The binder covers a mostly helical surface of the VHS1022 protein, where small alanines and a few larger nonpolar side chains lie among charged and polar groups, with a short loop at one edge. It is an antibody Fv, and residues are numbered sequentially along each chain shown.

Target: MFNVQIINARNLAKKGANLVSTAQINNANRETLESVVKLADRAQELYAIVKESEGGEIPANIKSFIRNADNLRKDYSARAIDPAYSRPERATFETLGNDLSVIVRLAAEIK

Starting Fv: VH: EVQLVESGGGLVKPGGSLKLSCAASGFYFDLFWMSWVRQSPEKRLEWVAEVNKSGSEKYYPDTLTGRFTISRDNAKNTLYLEMTSLRSEDTAMYYCASFGPAVDYWGQGTLVTVSA VL: DIVMTQSPSSLAVSVGEKVTMSCRSSQSLESKYIPDNALAWFQQKPGQSPKMLIYWGDSRASGVPDRFTGSGSGTDFTLTISSVQAEDLAVYYCKQLNYPQTFGGGTKLEIK

All structures here are computed, and each outcome comes from comparing predicted interfaces rather than from measurement. Every variant is built on the best design so far, the incumbent, and judged against it.

## Variant 1: heavy-chain 31

Heavy-chain Leu31, which rests on the target's Leu33 and Glu34 from CDR-H1, changes to Phe. The swap is predicted to weaken binding. The ring keeps both partners and adds target Arg30, but light-chain Tyr33 loses its packing on target Ala48. The extra bulk may shift the fit of the whole Fv.

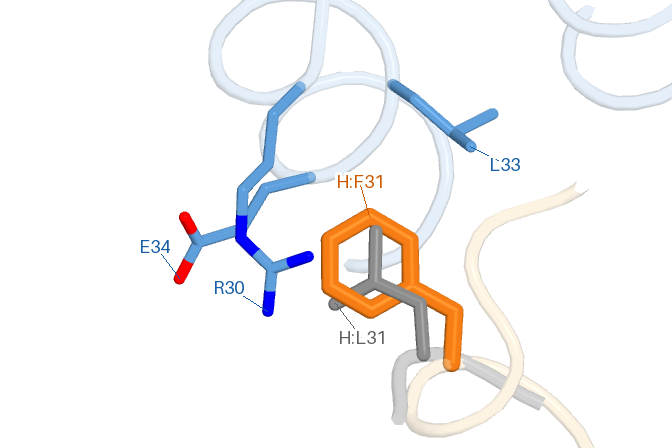
Heavy-chain Leu31 to Phe beside target Arg30, Leu33 and Glu34, with the old side chain gray, the new one orange and target residues blue. Throughout, dashed lines are the polar contacts of just the one model drawn; the description keeps to bonds found in a majority of the models.

## Variant 2: light-chain 32 and 62

Light-chain Lys32 to Ile comes with light-chain Ser62 to Leu. The lysine only grazes target Tyr47, Ala48 and Lys51, and the serine lies loosely by Ser21 and Ile25. This variant comes out behind in the prediction. Ile32 settles on Ala48, and Leu62 on Ser21 and Ile25, so the added contacts do not explain the loss.

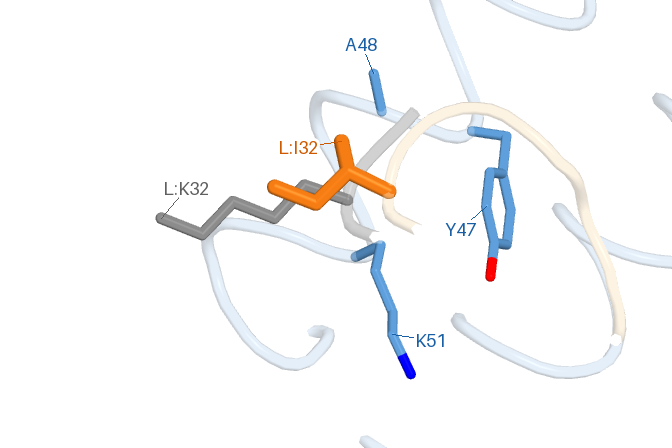
Light-chain Lys32 to Ile, with target Tyr47, Ala48 and Lys51.

## Variant 3: heavy-chain 28, light-chain 33

The swaps are heavy-chain Tyr28 to Thr and light-chain Tyr33 to Leu. Tyr28 lies against target Asn29, Arg30 and Leu33 and hydrogen-bonds to the Arg30 backbone; Tyr33 covers Ala48 and makes a backbone hydrogen bond to Gln44. Predicted binding weakens greatly, and the Fv cannot be placed reliably. Removing a broad ring from each end of the interface may cost too much support.

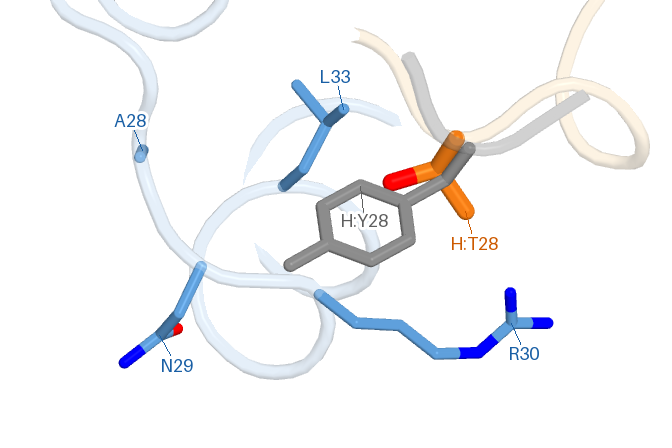
Heavy-chain Tyr28 to Thr, with target Ala28, Asn29, Arg30 and Leu33.

## Variant 4: light-chain 36 and 58

Light-chain Asp36 to Tyr is paired with light-chain Asp58 to Asn. Both aspartates form salt bridges with target Arg10 and Lys14. The pair is predicted to be very harmful, leaving the binding orientation uncertain. Stripping both charges from this basic patch is a plausible cause, as is crowding by the tyrosine.

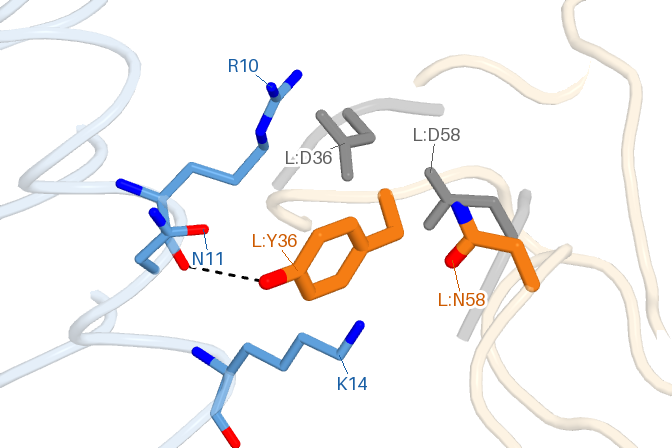
Light-chain Asp36 to Tyr and Asp58 to Asn, with target Arg10, Asn11 and Lys14.

## Variant 5: light-chain 33

Light-chain Tyr33, the CDR-L1 residue touching target Gln44 and Ala48, changes to Ile alone. The prediction puts this variant behind. The backbone hydrogen bond to Gln44 survives, but the packing on Ala48 goes. In this pose, a short branched side chain probably cannot reach as the ring does.

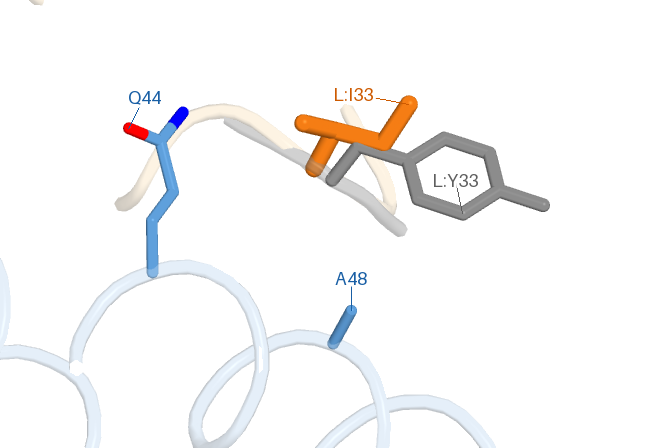
Light-chain Tyr33 to Ile, with target Gln44 and Ala48.

## Variant 6: heavy-chain 28 and 103

Heavy-chain Tyr28 to Phe alters the ring lying on target Asn29, Arg30 and Leu33, while heavy-chain Val103 to Leu lengthens a CDR-H3 residue resting on Ser21. Together they are predicted to strengthen binding, and this variant becomes the incumbent. Phe28 keeps the packing without the hydrogen bond to Arg30, and Leu103 extends from Ser21 to Gln24 and Ile25. Fuller coverage of that helix may explain the gain, though neither swap is tested alone.

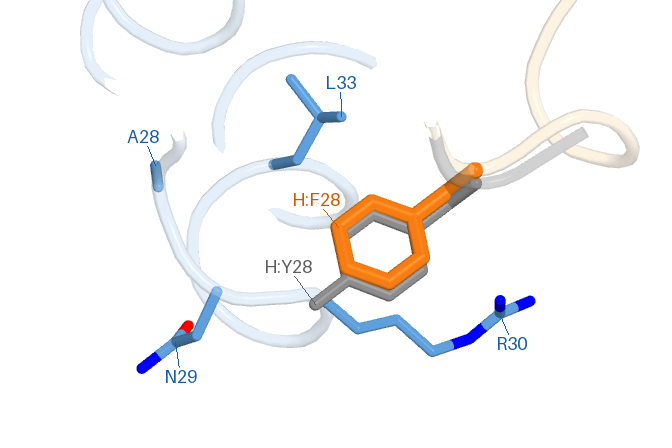
Heavy-chain Tyr28 to Phe, with target Ala28, Asn29, Arg30 and Leu33.

## Variant 7: light-chain 34

Light-chain Ile34, which just brushes target Gln44 and Tyr47, changes to Gln. The swap is predicted to be harmful. Gln34 remains near Tyr47, but light-chain Tyr33 loses its backbone bond to Gln44, and light-chain Asp36 its salt bridge to Lys14. Isoleucine may therefore help shape CDR-L1 while making little contact itself.

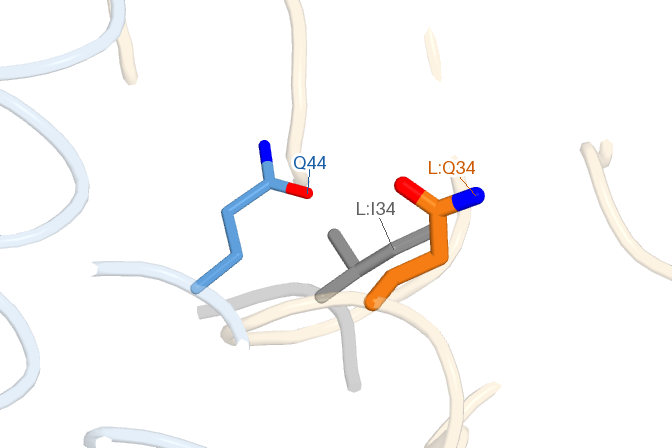
Light-chain Ile34 to Gln, with target Gln44.

## Variant 8: heavy-chain 28, light-chain 36

Heavy-chain Phe28 to Asp replaces the ring on target Asn29, Arg30 and Leu33, and light-chain Asp36 to Asn neutralizes a partner of Arg10 and Lys14. The variant falls far behind in the prediction, with no dependable pose. A small charged group seems a poor substitute for a ring against Leu33, although the two effects cannot be separated.

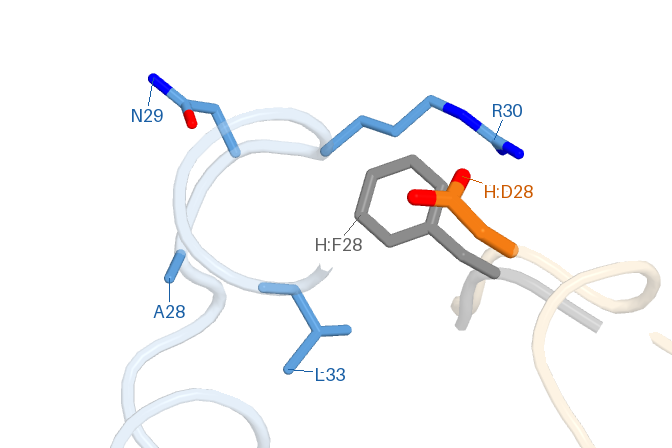
Heavy-chain Phe28 to Asp laid onto the incumbent's pose, with target Ala28, Asn29, Arg30 and Leu33.

## Variant 9: light-chain 31 and 32

Light-chain Ser31 to Ile accompanies light-chain Lys32 to Val. The serine skims target Tyr47 and Lys51, and in this incumbent the lysine forms a salt bridge with Glu52. The swaps are predicted to weaken binding sharply. Ile31 hardly reaches Lys51, and Val32 has no lasting partner. Light-chain Tyr33 also loses its bond to Gln44, and light-chain Trp56 its packing on Ala17, suggesting that adjacent branched residues disturb the loop and its surroundings.

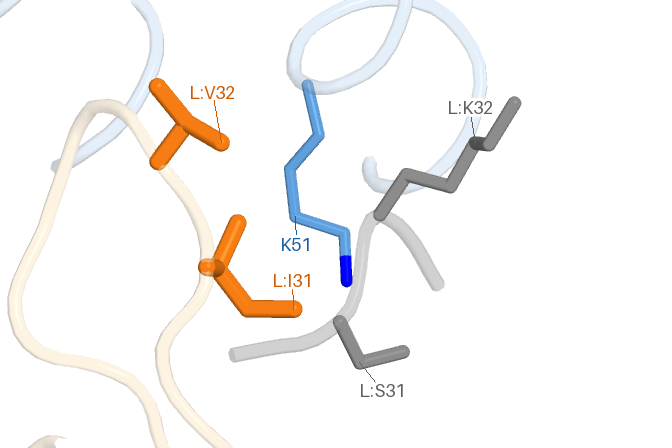
Light-chain Lys32 to Val and Ser31 to Ile near target Lys51, with the earlier binder laid onto the variant's pose.

## Variant 10: light-chain 55 and 56

The swaps are light-chain Tyr55 to Asn and Trp56 to Phe. The framework tyrosine rests on target Ala17 and hydrogen-bonds to Asn18, while the CDR-L2 tryptophan spans Ala13, Lys14, Ala17 and Gln44. Predicted binding suffers badly, and no trustworthy placement emerges. Alanines leave a shallow surface that large rings can cover, and shrinking both residues probably leaves it underfilled.

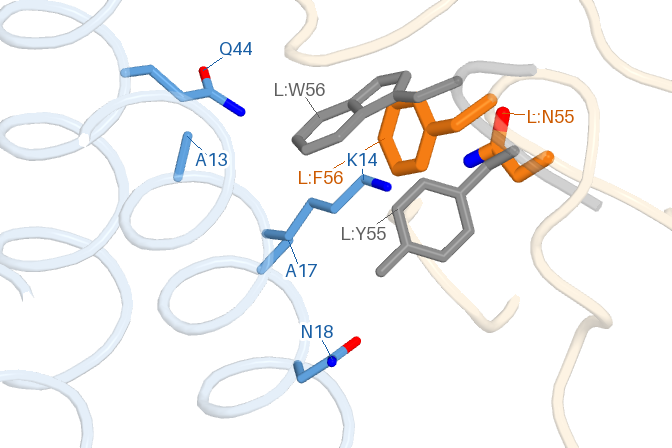
Light-chain Trp56 to Phe and Tyr55 to Asn, with target Ala13, Lys14, Ala17, Asn18 and Gln44.

## Variant 11: light-chain 36

Light-chain Asp36, packed against target Arg10 and salt-bridged to it and Lys14, changes to Gly. This swap comes out ahead in the prediction and is carried forward. Gly36 only brushes Arg10 and Tyr47, so direct contacts do not account for the gain. Glycine may let CDR-L1 settle more comfortably. The aspartate's charge appears dispensable, so its loss alone is unlikely to explain variants 4 and 8.

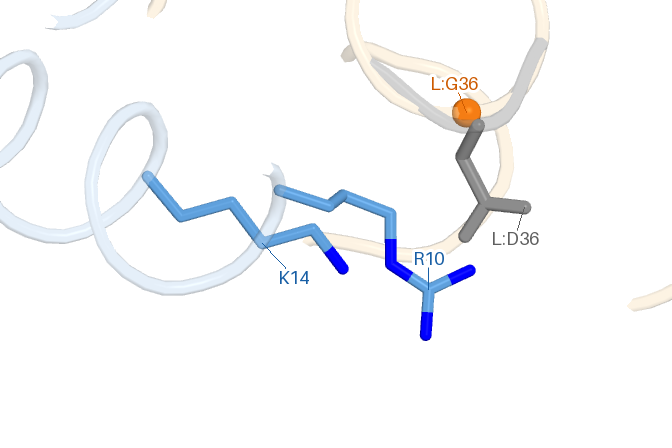
Light-chain Asp36 to Gly, with target Arg10 and Lys14.

## Variant 12: heavy-chain 32, light-chain 58

Heavy-chain Phe32 to Pro is combined with light-chain Asp58 to Leu. The phenylalanine leans on target Gln24 and Leu33, and the aspartate pairs with Lys14. The combination is predicted to be severely harmful, and the complex has no convincing arrangement. Proline removes a ring and constrains the backbone, while leucine leaves Lys14 without its countercharge; either could be responsible.

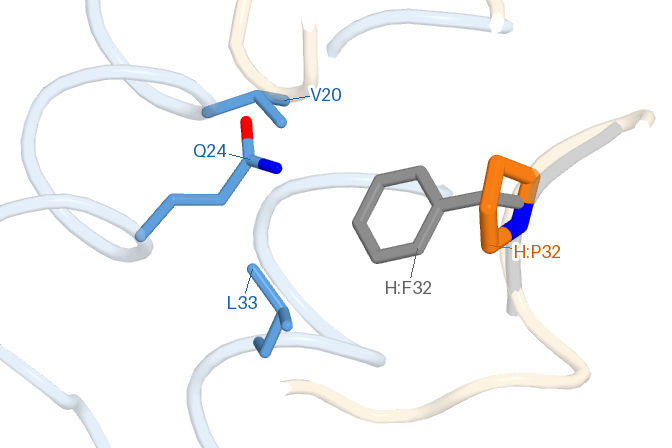
Heavy-chain Phe32 to Pro laid onto the incumbent's pose, with target Val20, Gln24 and Leu33.

## Variant 13: light-chain 32 and 35

Light-chain Lys32 to Phe replaces the partner of target Glu52, and light-chain Pro35 to Leu replaces a residue nestled among Arg10, Ala13, Gln44 and Tyr47. The prediction leaves this variant far behind, with its pose unresolved. Proline's compact, rigid ring may suit that recess better than leucine, though the lysine swap could contribute.

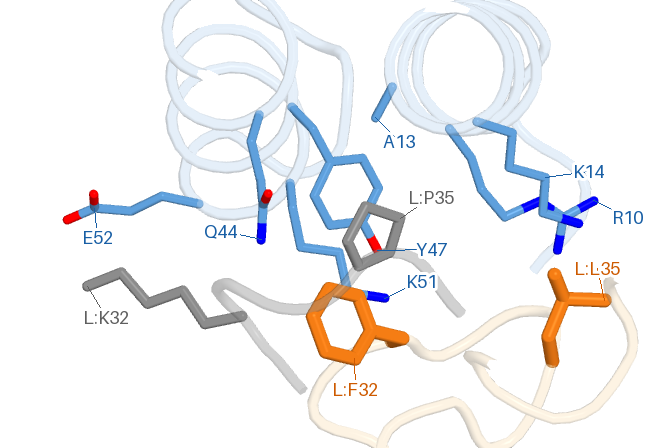
Light-chain Pro35 to Leu and Lys32 to Phe laid onto the incumbent's pose, with target Arg10, Ala13, Lys14, Gln44, Tyr47, Lys51 and Glu52.

## Variant 14: heavy-chain 30, light-chain 32

Heavy-chain Asp30 to Tyr and light-chain Lys32 to Tyr each replace a salt-bridging residue, paired with target Arg30 and Glu52 respectively. The pair is predicted to be harmless but no improvement, so the incumbent stays. Tyr30 hydrogen-bonds to Arg30 and Glu34 and rests on the latter, while Tyr32 lies against Lys51. These contacts plausibly offset the lost charge pairs.

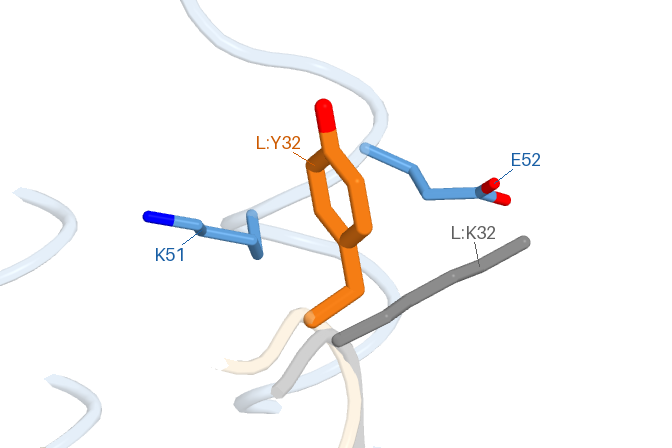
Light-chain Lys32 to Tyr, with target Lys51 and Glu52.

## Variant 15: heavy-chain 103, light-chain 35

Heavy-chain Leu103 to Phe enlarges the residue on target Ser21, Gln24 and Ile25, and light-chain Pro35 to Ser changes the one among Arg10, Ala13, Gln44 and Tyr47. Binding is predicted to weaken greatly, with no reliable pose. Phenylalanine may crowd the helix. As in variant 13, losing the proline may also loosen CDR-L1.

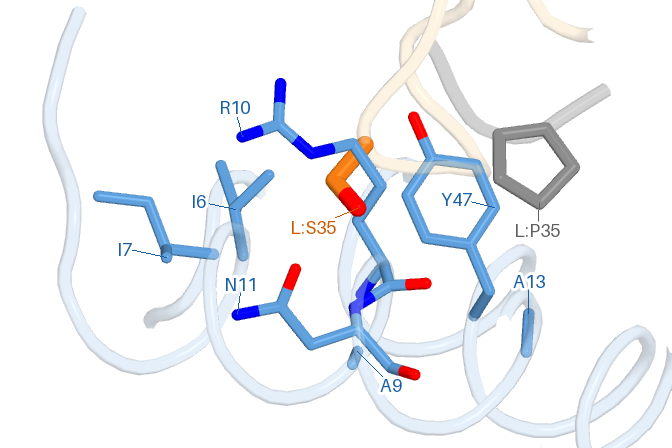
Light-chain Pro35 to Ser laid onto the incumbent's pose, with target residues including Arg10, Ala13 and Tyr47.

## Variant 16: heavy-chain 105, light-chain 33

Heavy-chain Tyr105 to Gly joins light-chain Tyr33 to Arg. Tyr105 scarcely meets target Gln24, and Tyr33 by now only skims Gln44, Tyr47 and Ala48. The swaps are predicted to be helpful, and both are kept. Gly105 makes no persistent contact, Arg33 skims the same residues, and heavy-chain Pro101 loses its packing on Ala17. The contacts do not explain the gain, and neither swap can be credited alone.

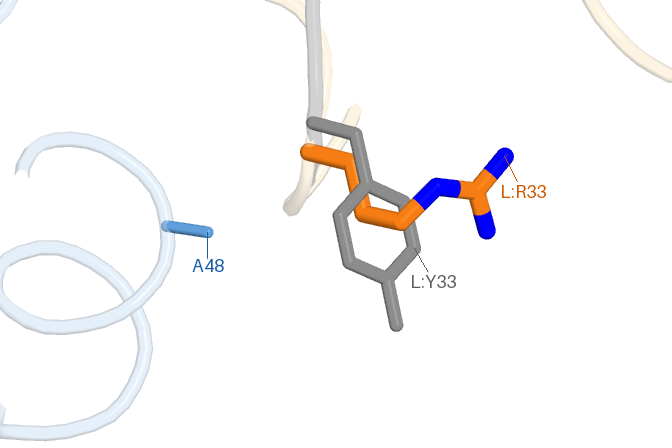
Light-chain Tyr33 to Arg, with target Ala48.

## The resulting design

Variant 16 is the best overall, with a confidently modelled interface and predicted binding far ahead of the start. It carries heavy-chain Phe28, Leu103 and Gly105 and light-chain Arg33 and Gly36.

Final Fv: VH: EVQLVESGGGLVKPGGSLKLSCAASGFFFDLFWMSWVRQSPEKRLEWVAEVNKSGSEKYYPDTLTGRFTISRDNAKNTLYLEMTSLRSEDTAMYYCASFGPALDGWGQGTLVTVSA VL: DIVMTQSPSSLAVSVGEKVTMSCRSSQSLESKRIPGNALAWFQQKPGQSPKMLIYWGDSRASGVPDRFTGSGSGTDFTLTISSVQAEDLAVYYCKQLNYPQTFGGGTKLEIK

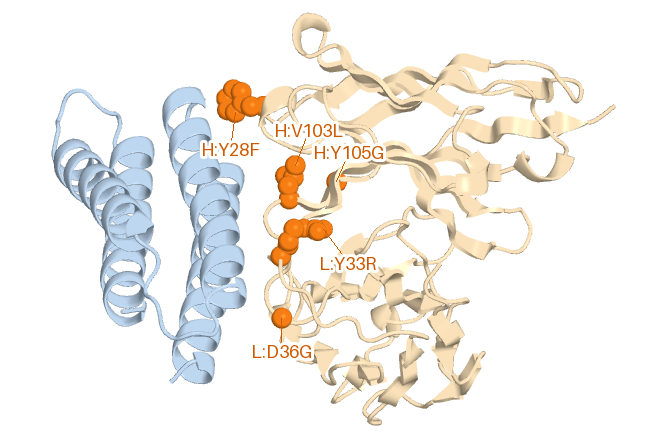
The whole final complex, with the target pale blue, the binder pale orange and side chains that differ from the start as orange spheres.

On the heavy chain, the predictions favor an aromatic ring at 28 against target Asn29, Arg30 and Leu33, and leucine rather than phenylalanine at 31 against Leu33 and Glu34. Heavy-chain Phe32 and Ala102 cover target Val20, and the medium-sized Leu103 meets Gln24. Heavy-chain Asp30 and Lys53 pair with target Arg30 and Asp41, although Asp30 appears replaceable and Lys53 is untested.

On the light chain, they favor compact Pro35 among target Arg10, Ala13, Gln44 and Tyr47, broad Trp56 over Ala13, Lys14 and Gln44, and acidic Asp58 opposite Lys14. Support for these three comes only from paired swaps. Single swaps favor glycine over aspartate at light-chain 36 and isoleucine over glutamine at 34.

The predictions discourage shrinking the well-packed rings, replacing the proline, neutralizing Asp58, and putting branched nonpolar residues at light-chain 31 to 33. They favor a good overall fit to this surface over simply adding contacts or salt bridges.